Edits to a helical minibinder against an Imm51 family immunity protein

A phenylalanine, exposed on a strand with acidic side chains close by, was the most distinctive residue of this site. The target was an Imm51 family immunity protein from Propionibacterium acidifaciens, or possibly one domain of it, and the binder had 94 residues. Every structure and outcome here came from prediction, and no binding was measured.

Target sequence: MILFHDGHTLSEPDPEAGDDQGCLTIQAGTCLKEVFASRADEGAEGSGDDWAALTRVLIDERAPELADRVELDPDAQELFVFSADTKALRRIRTLLERLVDDPEDARTLFSRAELA

Starting binder sequence: NKELIAFLKELLAILKARVDEKLAQIEENKKEFSRQYAAYKAANGDKVSPEELKAKRREIRKGWTRIRDVLRDQARFLAAQHNLIEERLEKLEA

Predicted complex (target, then binder):
Amino acid sequence: MILFHDGHTLSEPDPEAGDDQGCLTIQAGTCLKEVFASRADEGAEGSGDDWAALTRVLIDERAPELADRVELDPDAQELFVFSADTKALRRIRTLLERLVDDPEDARTLFSRAELA
Amino acid sequence: NKELIAFLKELLAILKARVDEKLAQIEENKKEFSRQYAAYKAANGDKVSPEELKAKRREIRKGWTRIRDVLRDQARFLAAQHNLIEERLEKLEA
């Protein structure tokens, strides 16, 4: 029994219980450290803000139909992705997992991100 | 020893149930966050800026994530106990 692995979790909405917000959380400091370090001279630290910057360019370039279905809400240690659309959250999770598995692609994509 | 094996299997089931209780509490805690934020939006959403609304969500979220982390630690502890007993049971049944 292994719990809470991979630095992310997905909590689905439950409208019948008054919970119309799904949430994908991404824990900073777990993955892609080298990618964020590639822009350390510009202030990238792999924070929730940097994850938000990466996720924004990922959505804009590879799943632009999701841009209006999710809200990126960064903190220092986590990125929170809110949506009532569970499929959108699962798509973003899948796309981010692919970047984690392909750091060179992630580095190239992150090079185009707008840092906060 | 059949009696020890049966006891350990019963203990695994109890620990699994306690882990499941913690996971359910984590989910309910997230739902409570969502309800608190929805109530705030309903009462104040027309009276505050989008930035103030996000700031309030972040404030409420701190309560959610603090409790979530405590419950996660409790669930991890129970899962670790389950896994130690499971390992012992595997050796007894080998």

That phenylalanine, Phe80, shared the target's strands with Phe82 and the acidic Glu71, Asp73 and Glu78, with Asp75 in a neighboring loop. The binder's second helix faced them with a row of basic residues. Its first helix reached a target loop carrying Asp14, Asp19 and Gln21, and both helices covered a hydrophobic patch made by target Met1, Leu3 and Phe4. Each mutant was built on, and compared with, the working design, the best one up to that point.

K31E with R57H gave a large predicted loss. Binder Lys31, on the first helix, had formed a salt bridge with target Asp14, while binder Arg57, on the second, had bridged Glu71 and Asp73 and rested on Phe82. The mutant could not be placed reliably. Glutamate would be expected to repel the acidic loop, and histidine is shorter than arginine and mostly uncharged, so either edit could have been responsible.

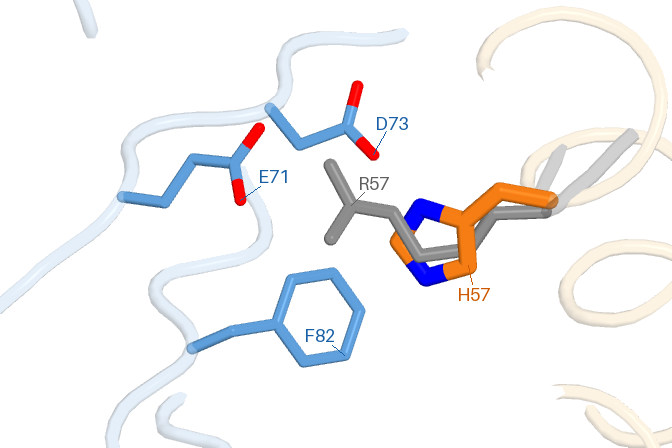
R57H near target Glu71, Asp73 and Phe82, overlaid on the earlier pose, with the old side chain gray, the new one orange and target residues blue. The close-ups each come from a single predicted structure, whose polar contacts are dashed; the description keeps to bonds found in a majority of the models.

With E27I and F33Y, predicted binding was essentially unchanged, and the starting design stayed in place. On the first helix, Glu27 had only grazed target Ser11 and Glu12, and isoleucine made no lasting contact. Tyrosine lay against target Phe82 as phenylalanine had, suggesting room for the hydroxyl. Binder Lys54 lost its salt bridge to target Glu71.

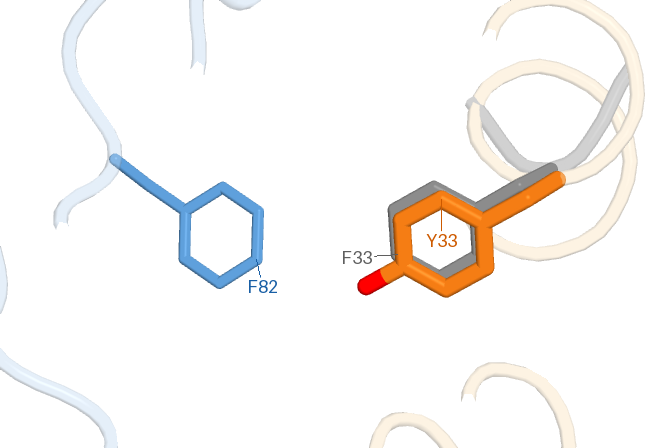
F33Y beside target Phe82.

K31N with R61Y ranked lower. Binder Arg61, on the second helix, had lain across target Phe80 while pairing with Asp73 and Asp75. Tyrosine could in principle cover the ring but offers the aspartates no charge, and asparagine likewise could not replace the salt bridge from binder Lys31 to target Asp14. The mutant's own contacts were uncertain.

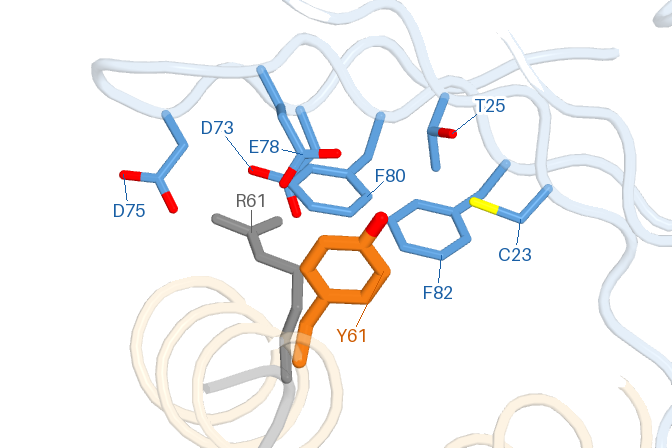
R61Y, overlaid on the earlier pose, near target Asp73, Asp75 and Phe80.

L4R with L84E was computed to be favorable and became the working design. Neither position, one on each helix, touched the target consistently before or after, so contacts did not explain the gain. Trading leucines for charged residues may have suited the binder's own surface.

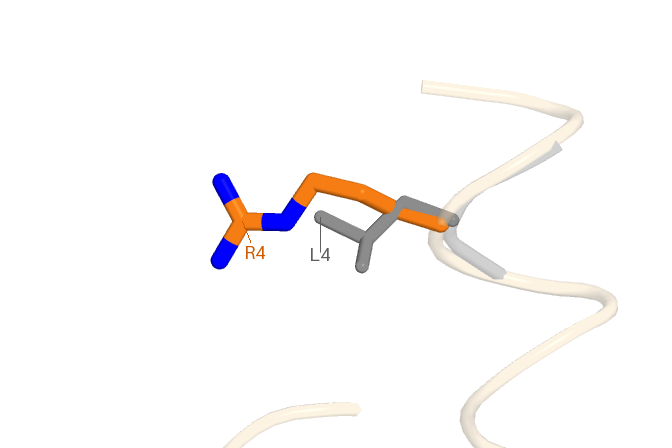
L4R, with the old binder overlaid on the new pose and no target residue close enough to draw.

Predicted binding was greatly reduced by F33L with R35Q, both on the first helix. Binder Phe33 had leaned on target Phe82, whereas Arg35 had only brushed Ala17. No dependable binding mode emerged. Leucine may have covered Phe82 less well than a ring, and glutamine removed a positive charge near the acidic loop.

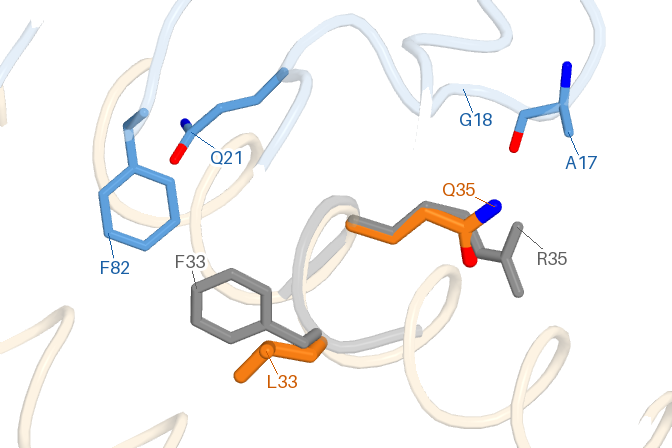
F33L and R35Q, overlaid on the earlier pose, near target Ala17, Gln21 and Phe82.

R57L with R61E ranked far lower, and the binder shifted on the target. The arginines' salt bridges to target Glu71, Asp73 and Asp75 disappeared. Binder Leu57 scarcely reached target Gln21, and Glu61 landed against Cys23, close to the like charge of Asp19. Binder Ile26 also left target Phe4. The acidic cluster had probably helped hold the helices in register.

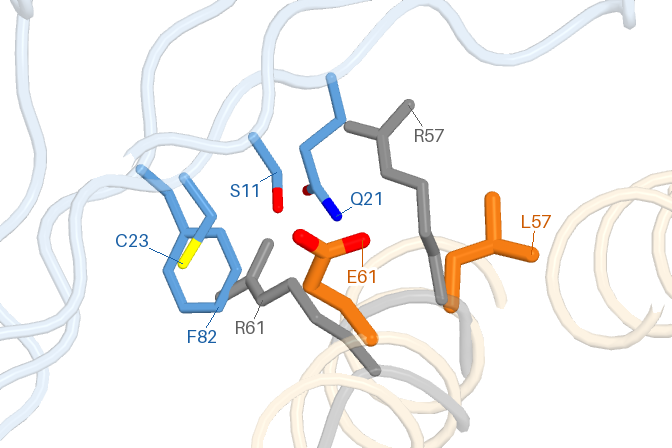
R57L and R61E near target Gln21, Cys23 and Phe82, with the old binder overlaid on the new pose.

F33Y with R61L produced a large predicted loss and left the binder's placement in doubt. Tyrosine at position 33 had been tolerated earlier, so suspicion fell mainly on R61L. Leucine might suit target Phe80, but it has nothing to offer Asp73 and Asp75.

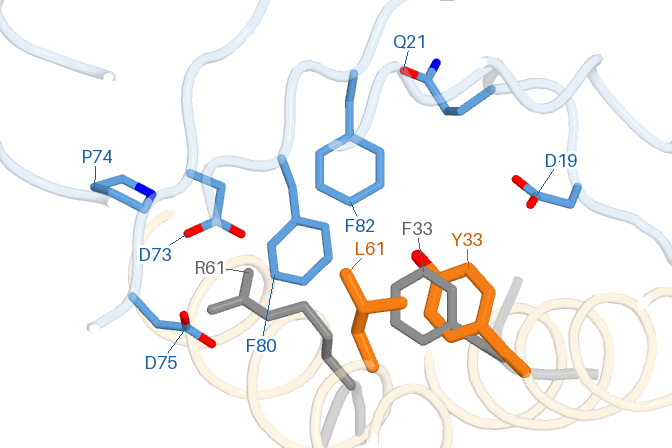
F33Y and R61L near target Asp73, Asp75, Phe80 and Phe82.

F33K with R61M was computed to be unfavorable. Binder Lys33 gave up the contact with target Phe82 for a hydrogen bond to Ser11 and a salt bridge to Asp19. Met61 nestled against target Cys23, Phe80 and Phe82, and binder Lys62 picked up Asp75. However, binder Lys30 and Lys31 lost their salt bridges to target Asp19 and Asp14. The new contacts apparently did not make up for the old.

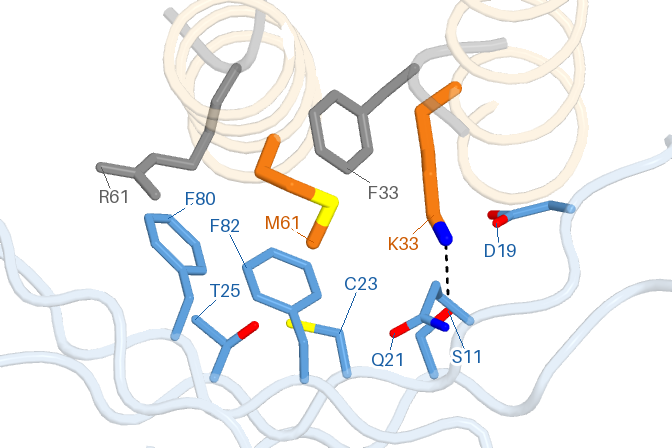
F33K and R61M near target Ser11, Asp19, Cys23, Phe80 and Phe82.

The mutant carrying R61Y and R68Q ranked far lower, with no trustworthy arrangement of the complex. Binder Arg68, further along the second helix, had paired with target Glu78. Together the edits removed the charges facing Asp73, Asp75 and Glu78, which plausibly left that acidic stretch poorly matched.

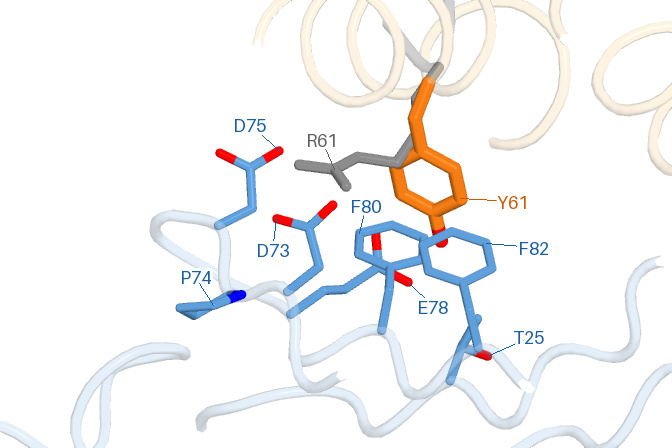
R61Y, overlaid on the earlier pose, near target Asp73, Asp75, Glu78 and Phe80.

T65V with E87A improved predicted binding, and both second-helix edits were carried forward. Valine sat against target Phe80 just as threonine had, with a methyl in place of the hydroxyl, probably a better match for an aromatic face. Position 87 stayed clear of the target, although removing a negative charge could help against so acidic a partner. Their contributions could not be separated.

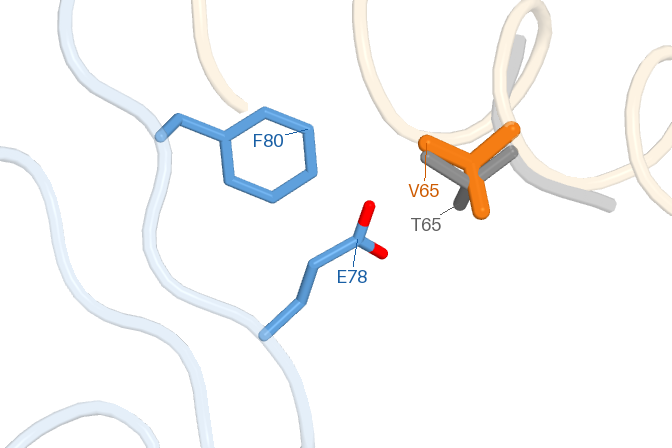
T65V beside target Glu78 and Phe80.

R35V with R76V brought a large predicted loss, and the mutant found no convincing position. Binder Arg35 had touched target Ala17, and Arg76, on the second helix, had lain along Phe4. Valine may have been too short for either contact. It also favors helices less than arginine does, and the binder lost positive charge.

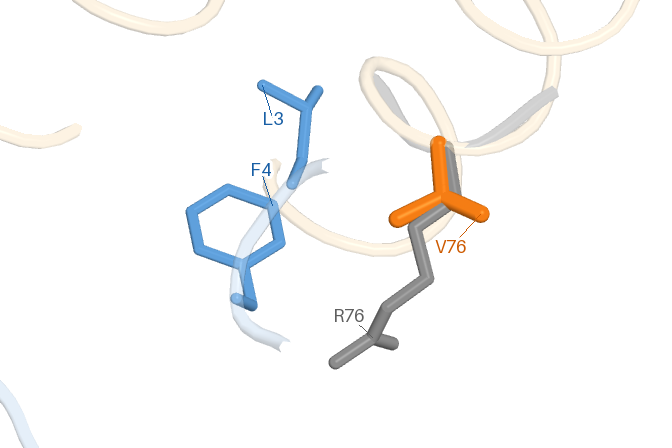
R76V, overlaid on the earlier pose, near target Leu3 and Phe4.

Predicted binding fell sharply with R57H and R72E, and the binder moved. Arg57 had engaged target Gln21, Glu71, Asp73 and Phe82, whereas histidine hydrogen-bonded to Asp19. On the same helix, Arg72 had covered target Phe4 and hydrogen-bonded to Thr9, which glutamate hardly reached. Binder Arg58 took over Glu71 and Phe82, but Phe33 lost its contact with Phe82, so the rearrangement seemed a poor substitute.

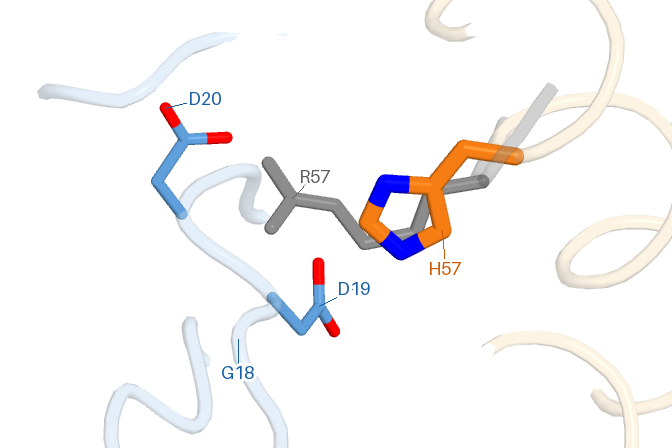
R57H near target Gly18, Asp19 and Asp20, with the old binder overlaid on the new pose.

S34Q with R61H was computed to be strongly unfavorable, and its binding mode was unresolved. Binder Ser34, on the first helix, had only skimmed target Asp19 and Gln21, though glutamine might have crowded that loop. Histidine, like the other replacements for binder Arg61, lacked a dependable positive charge for target Asp73 and Asp75.

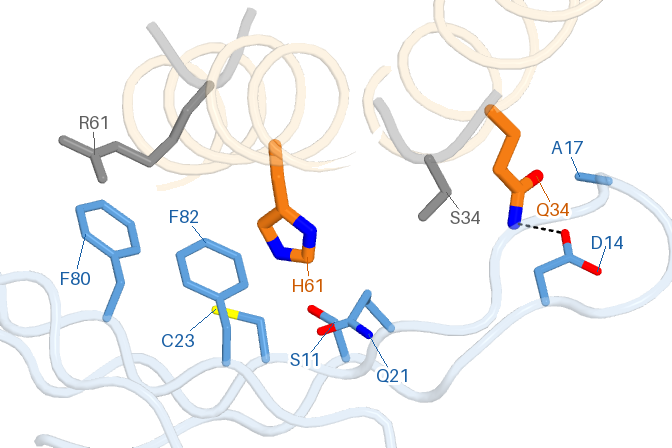
S34Q and R61H near target Ala17, Gln21, Phe80 and Phe82.

K30R with R58E ranked much lower and could not be positioned with any certainty. On the first helix, Lys30 had touched target Ser11 and hydrogen-bonded to the backbone of Gln21, a fit that bulkier arginine may have disturbed. On the second, Arg58 had formed a salt bridge with target Asp73, so glutamate would be expected to turn attraction into repulsion.

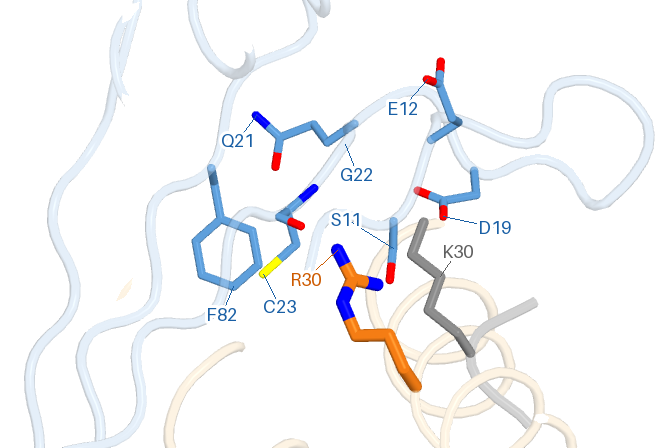
K30R near target Ser11, Asp19 and Gln21.

For K30M with R68Q, the predicted loss was large and the pose changed. Methionine spread over target Thr9, Ser11, Cys23 and Thr25 but could not keep the hydrogen bond to Gln21. Glutamine gave up the salt bridge to target Glu78, and binder Asp69 ended up near that like charge. Binder Lys16 and Val19 left target Met1, and Ile26 left Phe4, suggesting that the new hydrophobic contact came at a cost elsewhere.

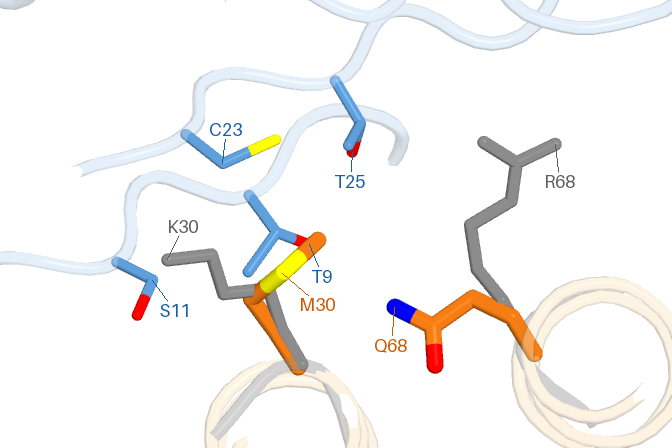
K30M and R68Q near target Thr9, Ser11, Cys23 and Thr25, with the old binder overlaid on the new pose.

K31N with A79L greatly reduced predicted binding, leaving no reliable complex to inspect. Binder Lys31 had rested against target Asp14, and asparagine removed both length and charge there. Binder Ala79, on the second helix, had fitted against target Met1 and Leu3, where leucine may have been too large.

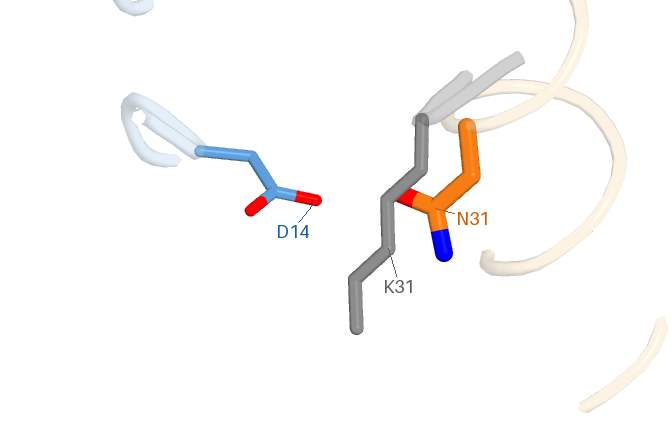
K31N beside target Asp14.

K54R with A80G gave a predicted gain and became the working design. On the second helix, arginine kept the salt bridge that lysine had made to target Glu71, while position 80 had no persistent target contact as either residue. Binder Phe33 gained contact with target Gln21 and Trp64 with Phe82, although Arg57 lost its bridge to Asp73. A small resettling of the interface may explain the gain, but neither edit was tested alone.

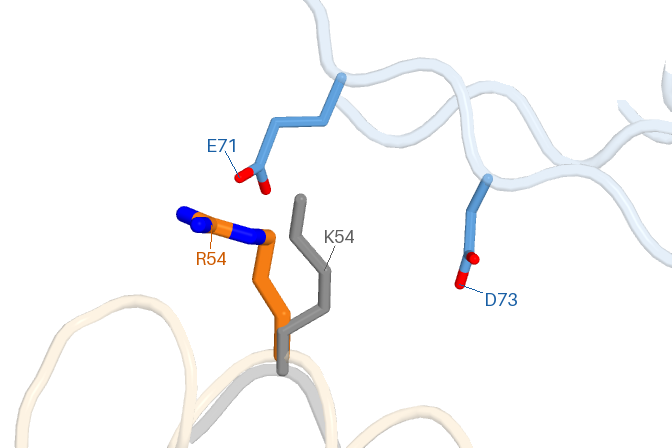
K54R near target Glu71 and Asp73.

The best design overall therefore carried L4R, K54R, T65V, A80G, L84E and E87A. It ranked far higher than the start, and its interface was predicted with confidence.

Final binder sequence: NKERIAFLKELLAILKARVDEKLAQIEENKKEFSRQYAAYKAANGDKVSPEELRAKRREIRKGWVRIRDVLRDQARFLAGQHNEIEARLEKLEA

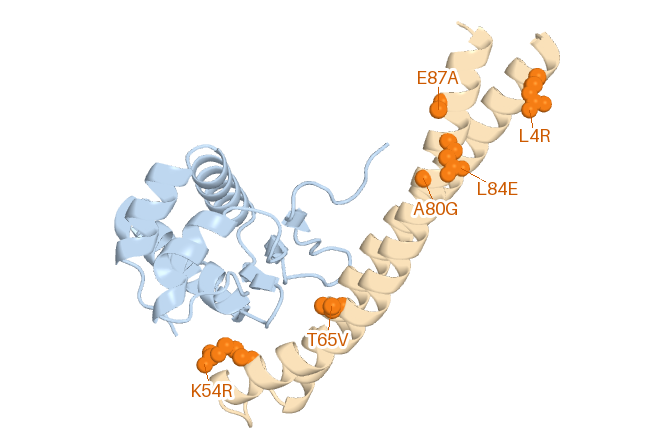
The final complex, with the target pale blue, the binder pale orange and the side chains that differ from the start shown as orange spheres.

The predictions favored long, positively charged side chains along the binder's second helix: Arg54 and Arg57 for target Glu71, Arg58 for Asp73, Arg61 for Asp73 and Asp75, and Arg68 for Glu78. Arg57 and Arg61 also lay over target Phe82 and Phe80, a dual role that suits arginine. Every mutant replacing either ranked lower, though always with another edit present. Around those target rings, the favored binder residues were an aromatic at 33, tryptophan at 64 and valine at 65.

At the target's acidic loop, the predictions favored keeping binder Lys30 and Lys31. At its Met1, Leu3 and Phe4 patch, they favored the long Arg72 and Arg76 and the small Ala79, alongside the untested Val19, Leu23 and Ile26. They argued against putting acidic or neutral residues in place of the basic ones facing the target, even where new hydrophobic contacts formed. The predicted gains came from mutants that kept those charges, with conservative edits at the interface and freer ones away from it.